# Fitting a minibinder to phosphopantetheine adenylyltransferase

An exposed β-strand edge beside a patch of aromatic rings poses two chemical problems at once. The strand's backbone offers hydrogen bonds that depend on precise alignment, while the rings offer a greasy surface that can be covered only by a matching shape. This site on bacterial phosphopantetheine adenylyltransferase, an enzyme of coenzyme A biosynthesis, had both features, with charged residues around the rim.

Target sequence: MKKKAVYAGTFDPFTNGHDDILKRALNLFDEVTVLVAVSPSKTPLFSAEQRVKMLEEHFKDDTQVRVDSWSGLLVDYAKKNNINTIIRGLRPTGDFEVEFQMASMNNKLYPEIETVFLMTEGQNYYISSSLIKEIYKHDGDVSEFVPAVINKWLVKA

Starting binder: MRVGDIEIRVGPPLPPGRVKRRRRAVRVTSPEMVATFVLPEEDVPEFVRELRRALREYLRRKAR

Co-folded model of the target and the binder:
Amino acid sequence: MKKKAVYAGTFDPFTNGHDDILKRALNLFDEVTVLVAVSPSKTPLFSAEQRVKMLEEHFKDDTQVRVDSWSGLLVDYAKKNNINTIIRGLRPTGDFEVEFQMASMNNKLYPEIETVFLMTEGQNYYISSSLIKEIYKHDGDVSEFVPAVINKWLVKA
Amino acid sequence: MRVGDIEIRVGPPLPPGRVKRRRRAVRVTSPEMVATFVLPEEDVPEFVRELRRALREYLRRKAR
């Protein structure tokens, strides 16, 4: 049976930190869905469709990676697609209590679900989409913080 | 090893795959959740100490 996992996030934009987490997830799972979370209450830099397109381009040669978008609860997506594992990145200084509460809530909603935490490491510890947007908004060069495909989209915007 | 009704199990070394450092899985199992932490092998002892500490606090707050 294929081991499948879902890695969800806003990914606005997708960063080298996200990419590192995903690459490490691919060592553990046969298939990983990179799931763009759609939030009606946010004004994103890129539309959900654009974010899916740039991720599909970035992962075009990665046969283990699927890209999709979703506007509901993550566990509902997982259940609908027969996925039993949620991947989360965790910083060394992360709040275990918050993460335990979230994992417990997800388990109540979908008892087959498990959460796999992949620890963020090195230079990727400091990379966030919010920081990238701040630098980009002030015409700063973010090419060192995002994959090449994502940087190409940012330069065009 | 255990903290209350929560089991902590350190698994065997994982294949290196696409990463350079050998990693291990630390699995936490309770009636309410299954969570796995994947991290470099050399970081596991300190992580387990921190994890046990966090789990004791979690259980203490949950009990109140």

Every structure and binding outcome here came from computation, and none was checked by experiment.

In the starting model, the binder's fourth strand paired with the backbone of target T115 and F117. Side chains from that strand and the binder's helix met target F96 and F100, while binder arginines formed salt bridges at the margins. A script chose the changes, and each mutant was built on, and compared with, the best design so far, called the working design.

## R23E/E50W

The computed result for R23E/E50W was essentially unaltered binding. On the binder's third strand, R23 had formed a salt bridge with target E121 while sitting near the like charge of target R24. Glutamate bridged to R24 instead. In the helix, W50 lay against target F96, which E50 had only grazed. Contacts elsewhere shifted both ways, so gains and losses may have cancelled. Neither change was kept.

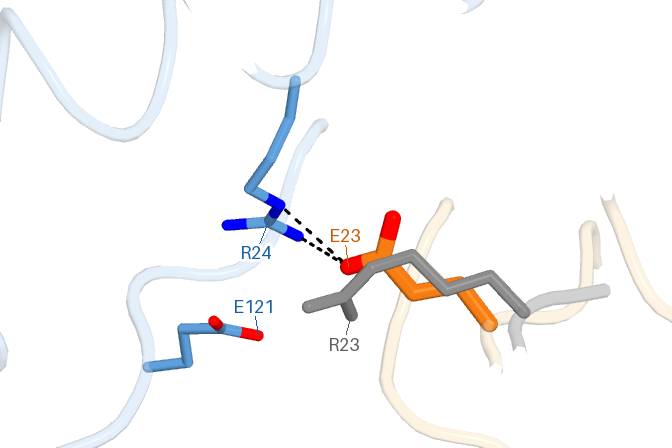
R23E near target R24 and E121, with the old side chain in gray, the new one in orange and target residues in blue. Each close-up shows one of several predicted models, with close polar atoms joined by dashes; only those that persist from model to model count as bonds in the text.

## M33Y

What M33Y produced was weaker predicted binding. On the binder's fourth strand, methionine had rested against target F100 and A103. Tyrosine kept both and reached S104, but binder R18 lost its contacts with target N27 and Q64. That loss, or the cost of placing a hydroxyl against a largely nonpolar surface, may have outweighed the extra reach. Methionine stayed.

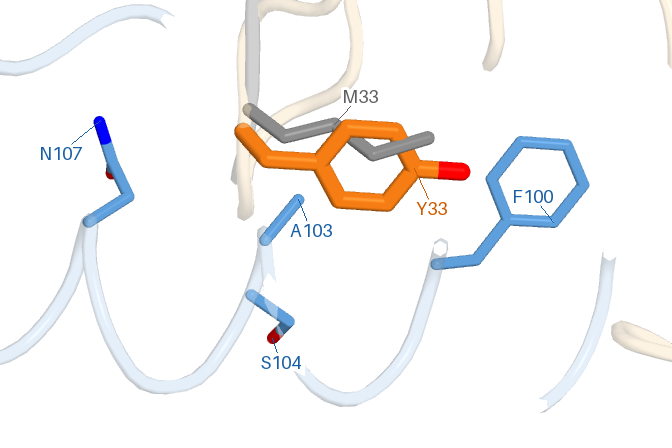
M33Y beside target F100, A103, S104 and N107.

## E50R

Introducing E50R left the binder's predicted affinity about where it was. From the helix, arginine leaned on target F96 and hydrogen-bonded to the backbone of P92 and G94, where glutamate had merely brushed F96. Elsewhere, binder R18 lost a hydrogen bond to target N27, and binder V38 left target L28. The change was not adopted.

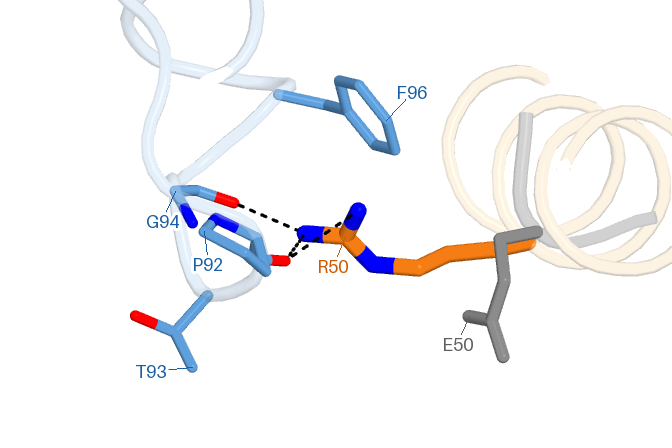
E50R with target P92, T93, G94 and F96.

## F47L/L51Q

In this binder, F47L/L51Q sharply reduced predicted binding. Both positions lay in the helix, where F47 had covered target F96 and M119, and L51 had met F100. The mutant could not be placed reliably on the target and was discarded. Shrinking one hydrophobic side chain and making the other polar probably disrupted this face, though their separate effects were unknown.

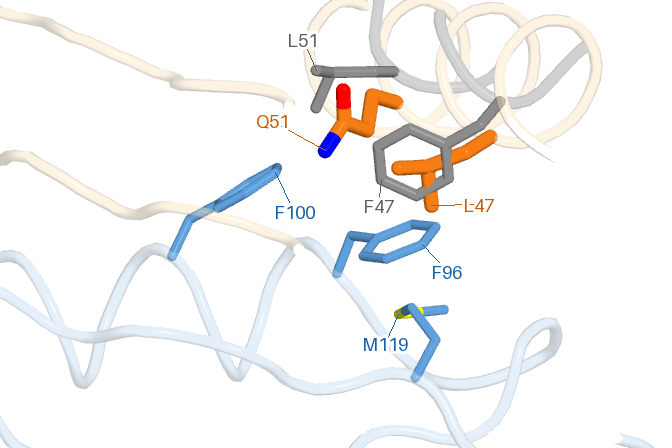
F47L/L51Q with target F96, F100 and M119.

## V19L

Carrying V19L, the binder was expected to bind about as well as the working design. This loop valine had sat against target R24, whereas leucine only skimmed R24 and N27. Neighbouring binder R18 also lost its hold on target N27 and Q64, suggesting that these loop contacts mattered little and were an unlikely explanation for M33Y. Valine was retained.

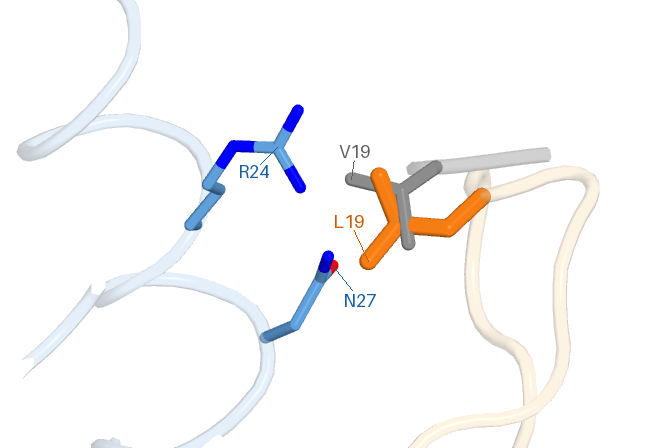
V19L near target R24 and N27.

## E32T/M33A

For E32T/M33A, the calculation gave far weaker binding. Binder E32, in a loop, had made only glancing contact with target S104 and N107, while M33 had covered F100 and A103. No dependable bound structure emerged, and the pair was dropped. Losing methionine's nonpolar bulk was a plausible cause, but neither change was tested alone.

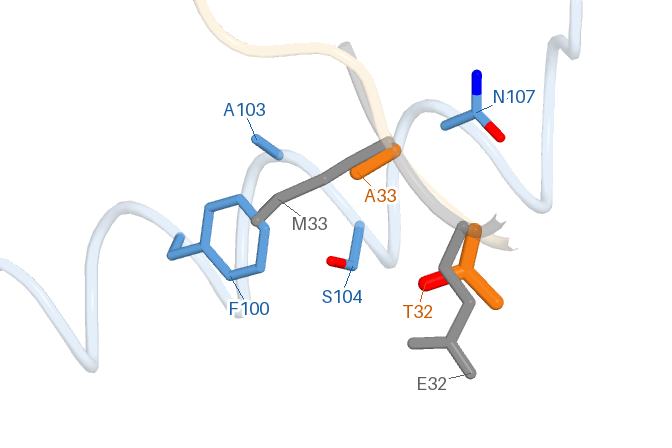
E32T/M33A with target F100, A103, S104 and N107.

## T36M

What T36M yielded in the model was weaker binding. This fourth-strand position kept its backbone hydrogen bonds to target T115 and F117, and methionine added contact with V116, so the contacts did not explain the decline. One possibility was that β-branched threonine better supported the strand's extended shape. It stayed in place.

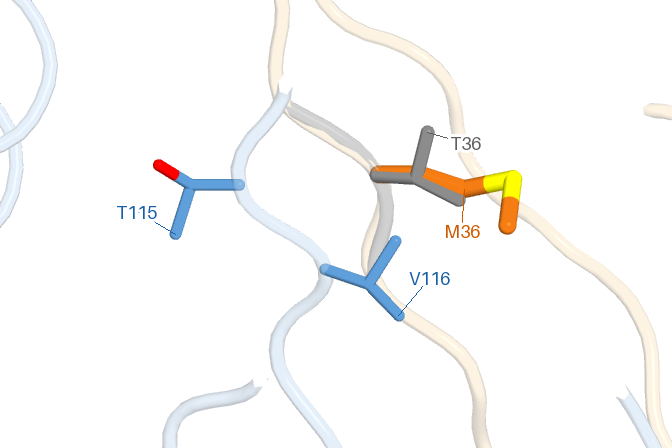
T36M alongside target T115 and V116.

## A54L

Introducing A54L into the binder's helix lowered its predicted affinity. Both side chains lay against target F96, and binder R18 lost its hydrogen bond to target Q64. Leucine found no new partner and may have crowded a space suited to a methyl group. The starting sequence remained the working design.

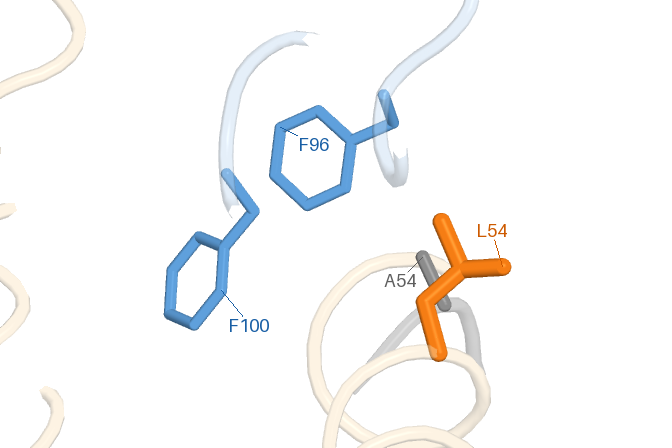
A54L next to target F96 and F100.

## A25G

In this binder, A25G boosted predicted binding, and the mutant became the working design. Neither residue at this third-strand position made lasting contact with the target. Elsewhere, binder R18, V38 and F47 lost contact with target Q64, L28 and M119, respectively. Glycine may have let the sheet settle differently, but the contacts offered no explanation for the gain.

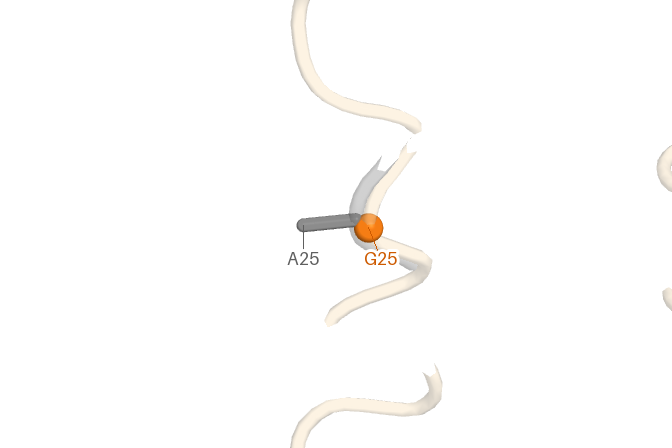
A25G, with no target residue near enough to be drawn.

## E50R again

Carrying E50R, the binder was predicted to be no stronger or weaker than the new working design. Arginine again turned a light touch on target F96 into fuller contact and hydrogen-bonded to the P92 backbone, while binder F47 regained target M119. The change was left out.

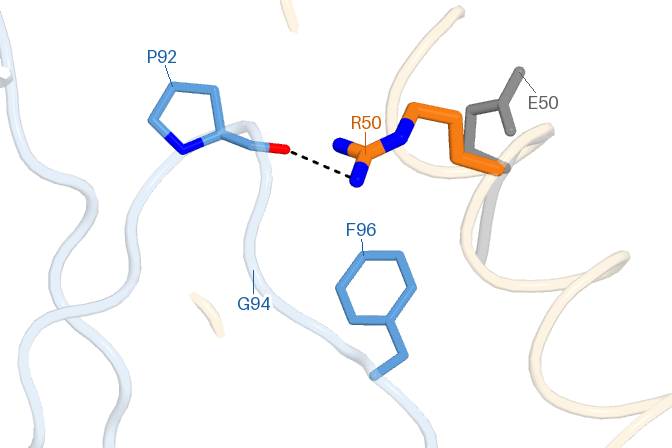
E50R near target P92, G94 and F96.

## F37L

Computed binding for F37L was far weaker. From the binder's fourth strand, phenylalanine had nestled among target L90, F96, F100 and F117. Leucine held F100 and F117 but lost L90 and F96, and binder Y58 came away from target F100. Hydrophobicity alone seemed insufficient here, with the pocket probably needing the ring's reach and flat shape. F37 was kept.

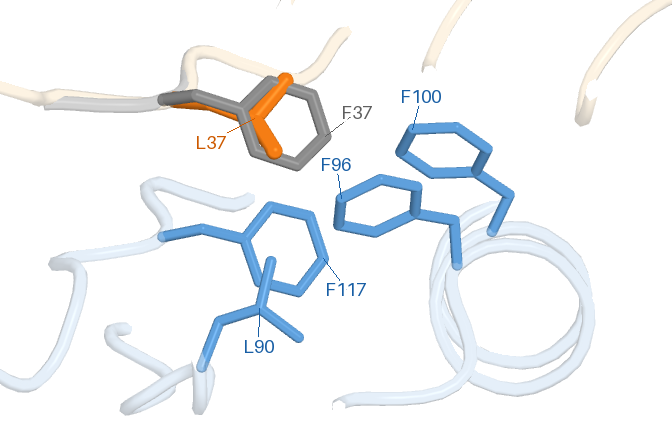
F37L among target L90, F96, F100 and F117.

## A35M

What A35M produced was tighter predicted binding. On the binder's fourth strand, alanine had reached only target F117, while methionine also extended to F100 and A103. Its flexible, nonpolar chain probably filled spare room between the target's strand and helix. Nearby packing rearranged: binder L51 gained target F96, and binder A54 gained target F100 as binder F37 gave it up. A35M joined A25G in the working design.

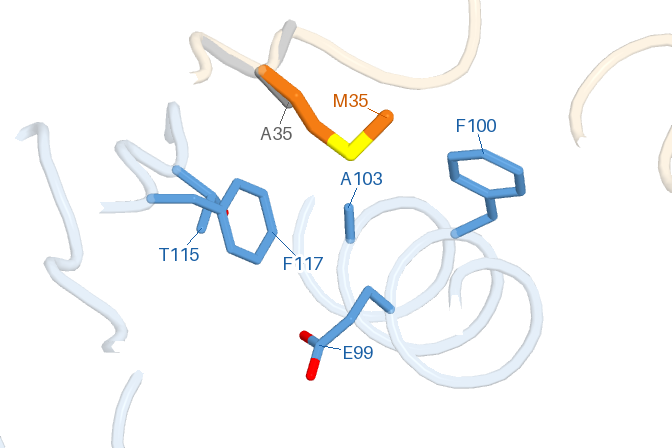
A35M with target E99, F100, A103, T115 and F117.

## E50R revisited

Introducing E50R into this working design kept its modelled affinity about the same. As before, arginine lay more fully against target F96 than glutamate had, and hydrogen-bonded to the P92 backbone. Those interactions may only have repaid the cost of immobilizing a long side chain and stripping away its water. E50 remained.

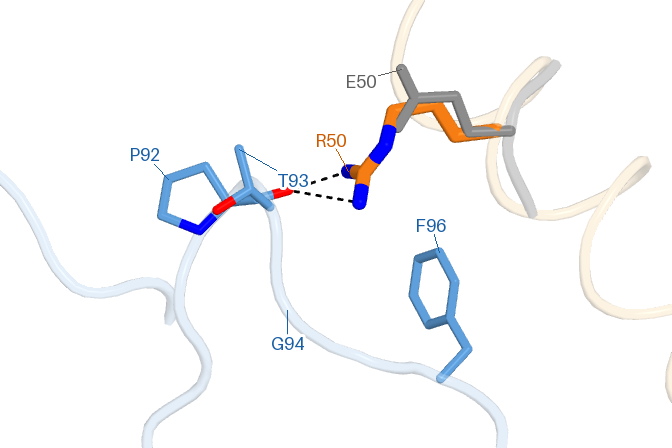
E50R beside target P92, T93, G94 and F96.

## L39V

In this binder, L39V did not appreciably alter predicted binding. Leucine, on the fourth strand, had just grazed target M119, and the shorter valine had no persistent target contact. So marginal an interaction apparently contributed little. The working design was unchanged.

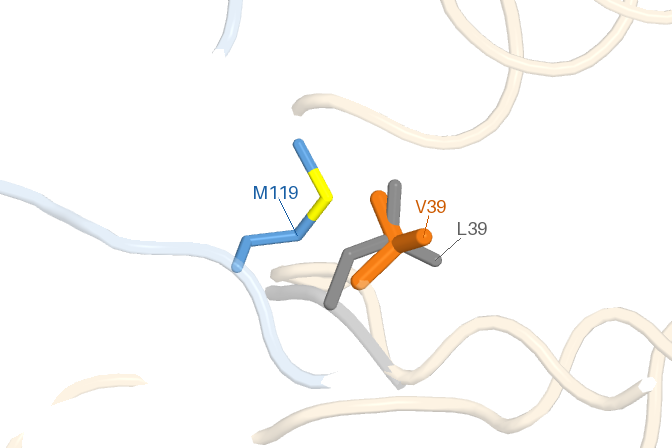
L39V near target M119.

## P31D/M33F

Carrying P31D/M33F, the binder was expected to bind more strongly than the working design, and both changes were adopted. Loop position 31 only brushed target N107, whether proline or aspartate. On the fourth strand, M33 by now rested only on target F100, whereas phenylalanine spanned F100, A103 and S104. Binder E32 also settled against target S104.

A ring without tyrosine's hydroxyl may have suited this surface. However, M33Y had been tested in a different background, and P31D could have helped by reshaping the loop, so the credit belonged to the pair.

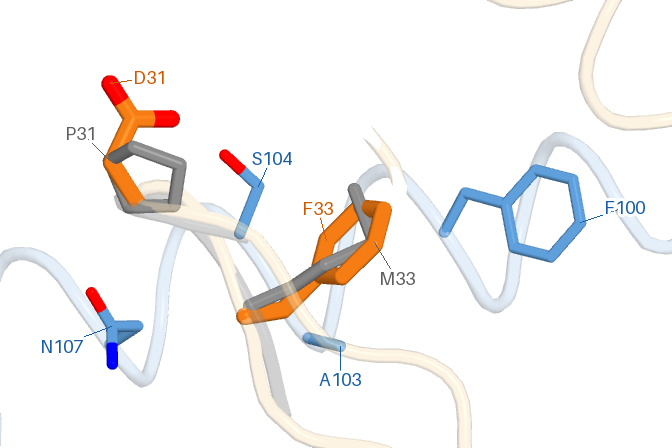
P31D/M33F with target F100, A103, S104 and N107.

## F37N/R61M

The computed outcome for F37N/R61M was far weaker binding. Binder F37 had been seated against target L90, F96 and F117, while R61, in the helix, scarcely reached target E97. The mutant had no trustworthy bound arrangement and was rejected. Given the F37L result, a small polar asparagine in that greasy pocket was the likelier cause, although R61M was never isolated.

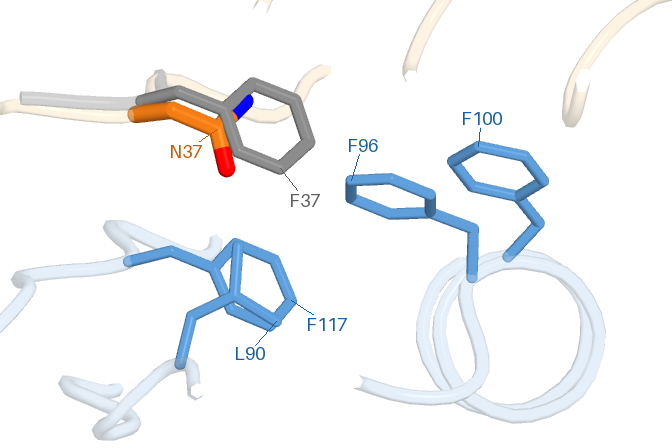
F37N with target L90, F96, F100 and F117.

## The resulting design

The best design overall carried A25G/P31D/M33F/A35M. Its interface was modelled with confidence, and it was predicted to bind far better than the starting binder.

Final sequence: MRVGDIEIRVGPPLPPGRVKRRRRGVRVTSDEFVMTFVLPEEDVPEFVRELRRALREYLRRKAR

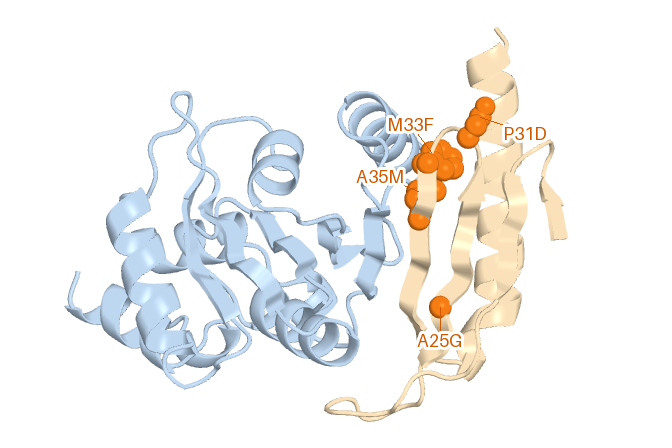
The whole final complex, with the target in pale blue, the binder in pale orange and side chains that differ from the start as orange spheres.

## What this target wants

The predictions favored a paired strand flanked by closely fitted hydrophobic side chains. Binder V34, T36 and V38 supplied backbone hydrogen bonds to target T115 and F117, with threonine preferred over methionine at 36. Between and beside them, the favored residues were phenylalanine at 37, reaching target L90, F96 and F117, and a long nonpolar methionine at 35, reaching F100, A103 and F117. Binder position 33 appeared to suit a sizeable nonpolar group, with phenylalanine doing best in the company of D31.

On the binder's helix, F47, L51, A54, L55 and Y58 covered target F96 and F100, and alanine was preferred over leucine at 54. Away from the interface, the models favored glycine at binder position 25 for reasons that remained unclear.

The predictions argued most strongly against shrinking the central hydrophobic residues or making them polar, since every large loss included such a change at binder position 33, 37 or the 47/51 pair. The changes tried at peripheral positions 19, 23, 39 and 50 made little computed difference, even when they added hydrogen bonds. On this evidence, the priority was to preserve the strand pairing and fit nonpolar side chains to the space around the target's phenylalanines.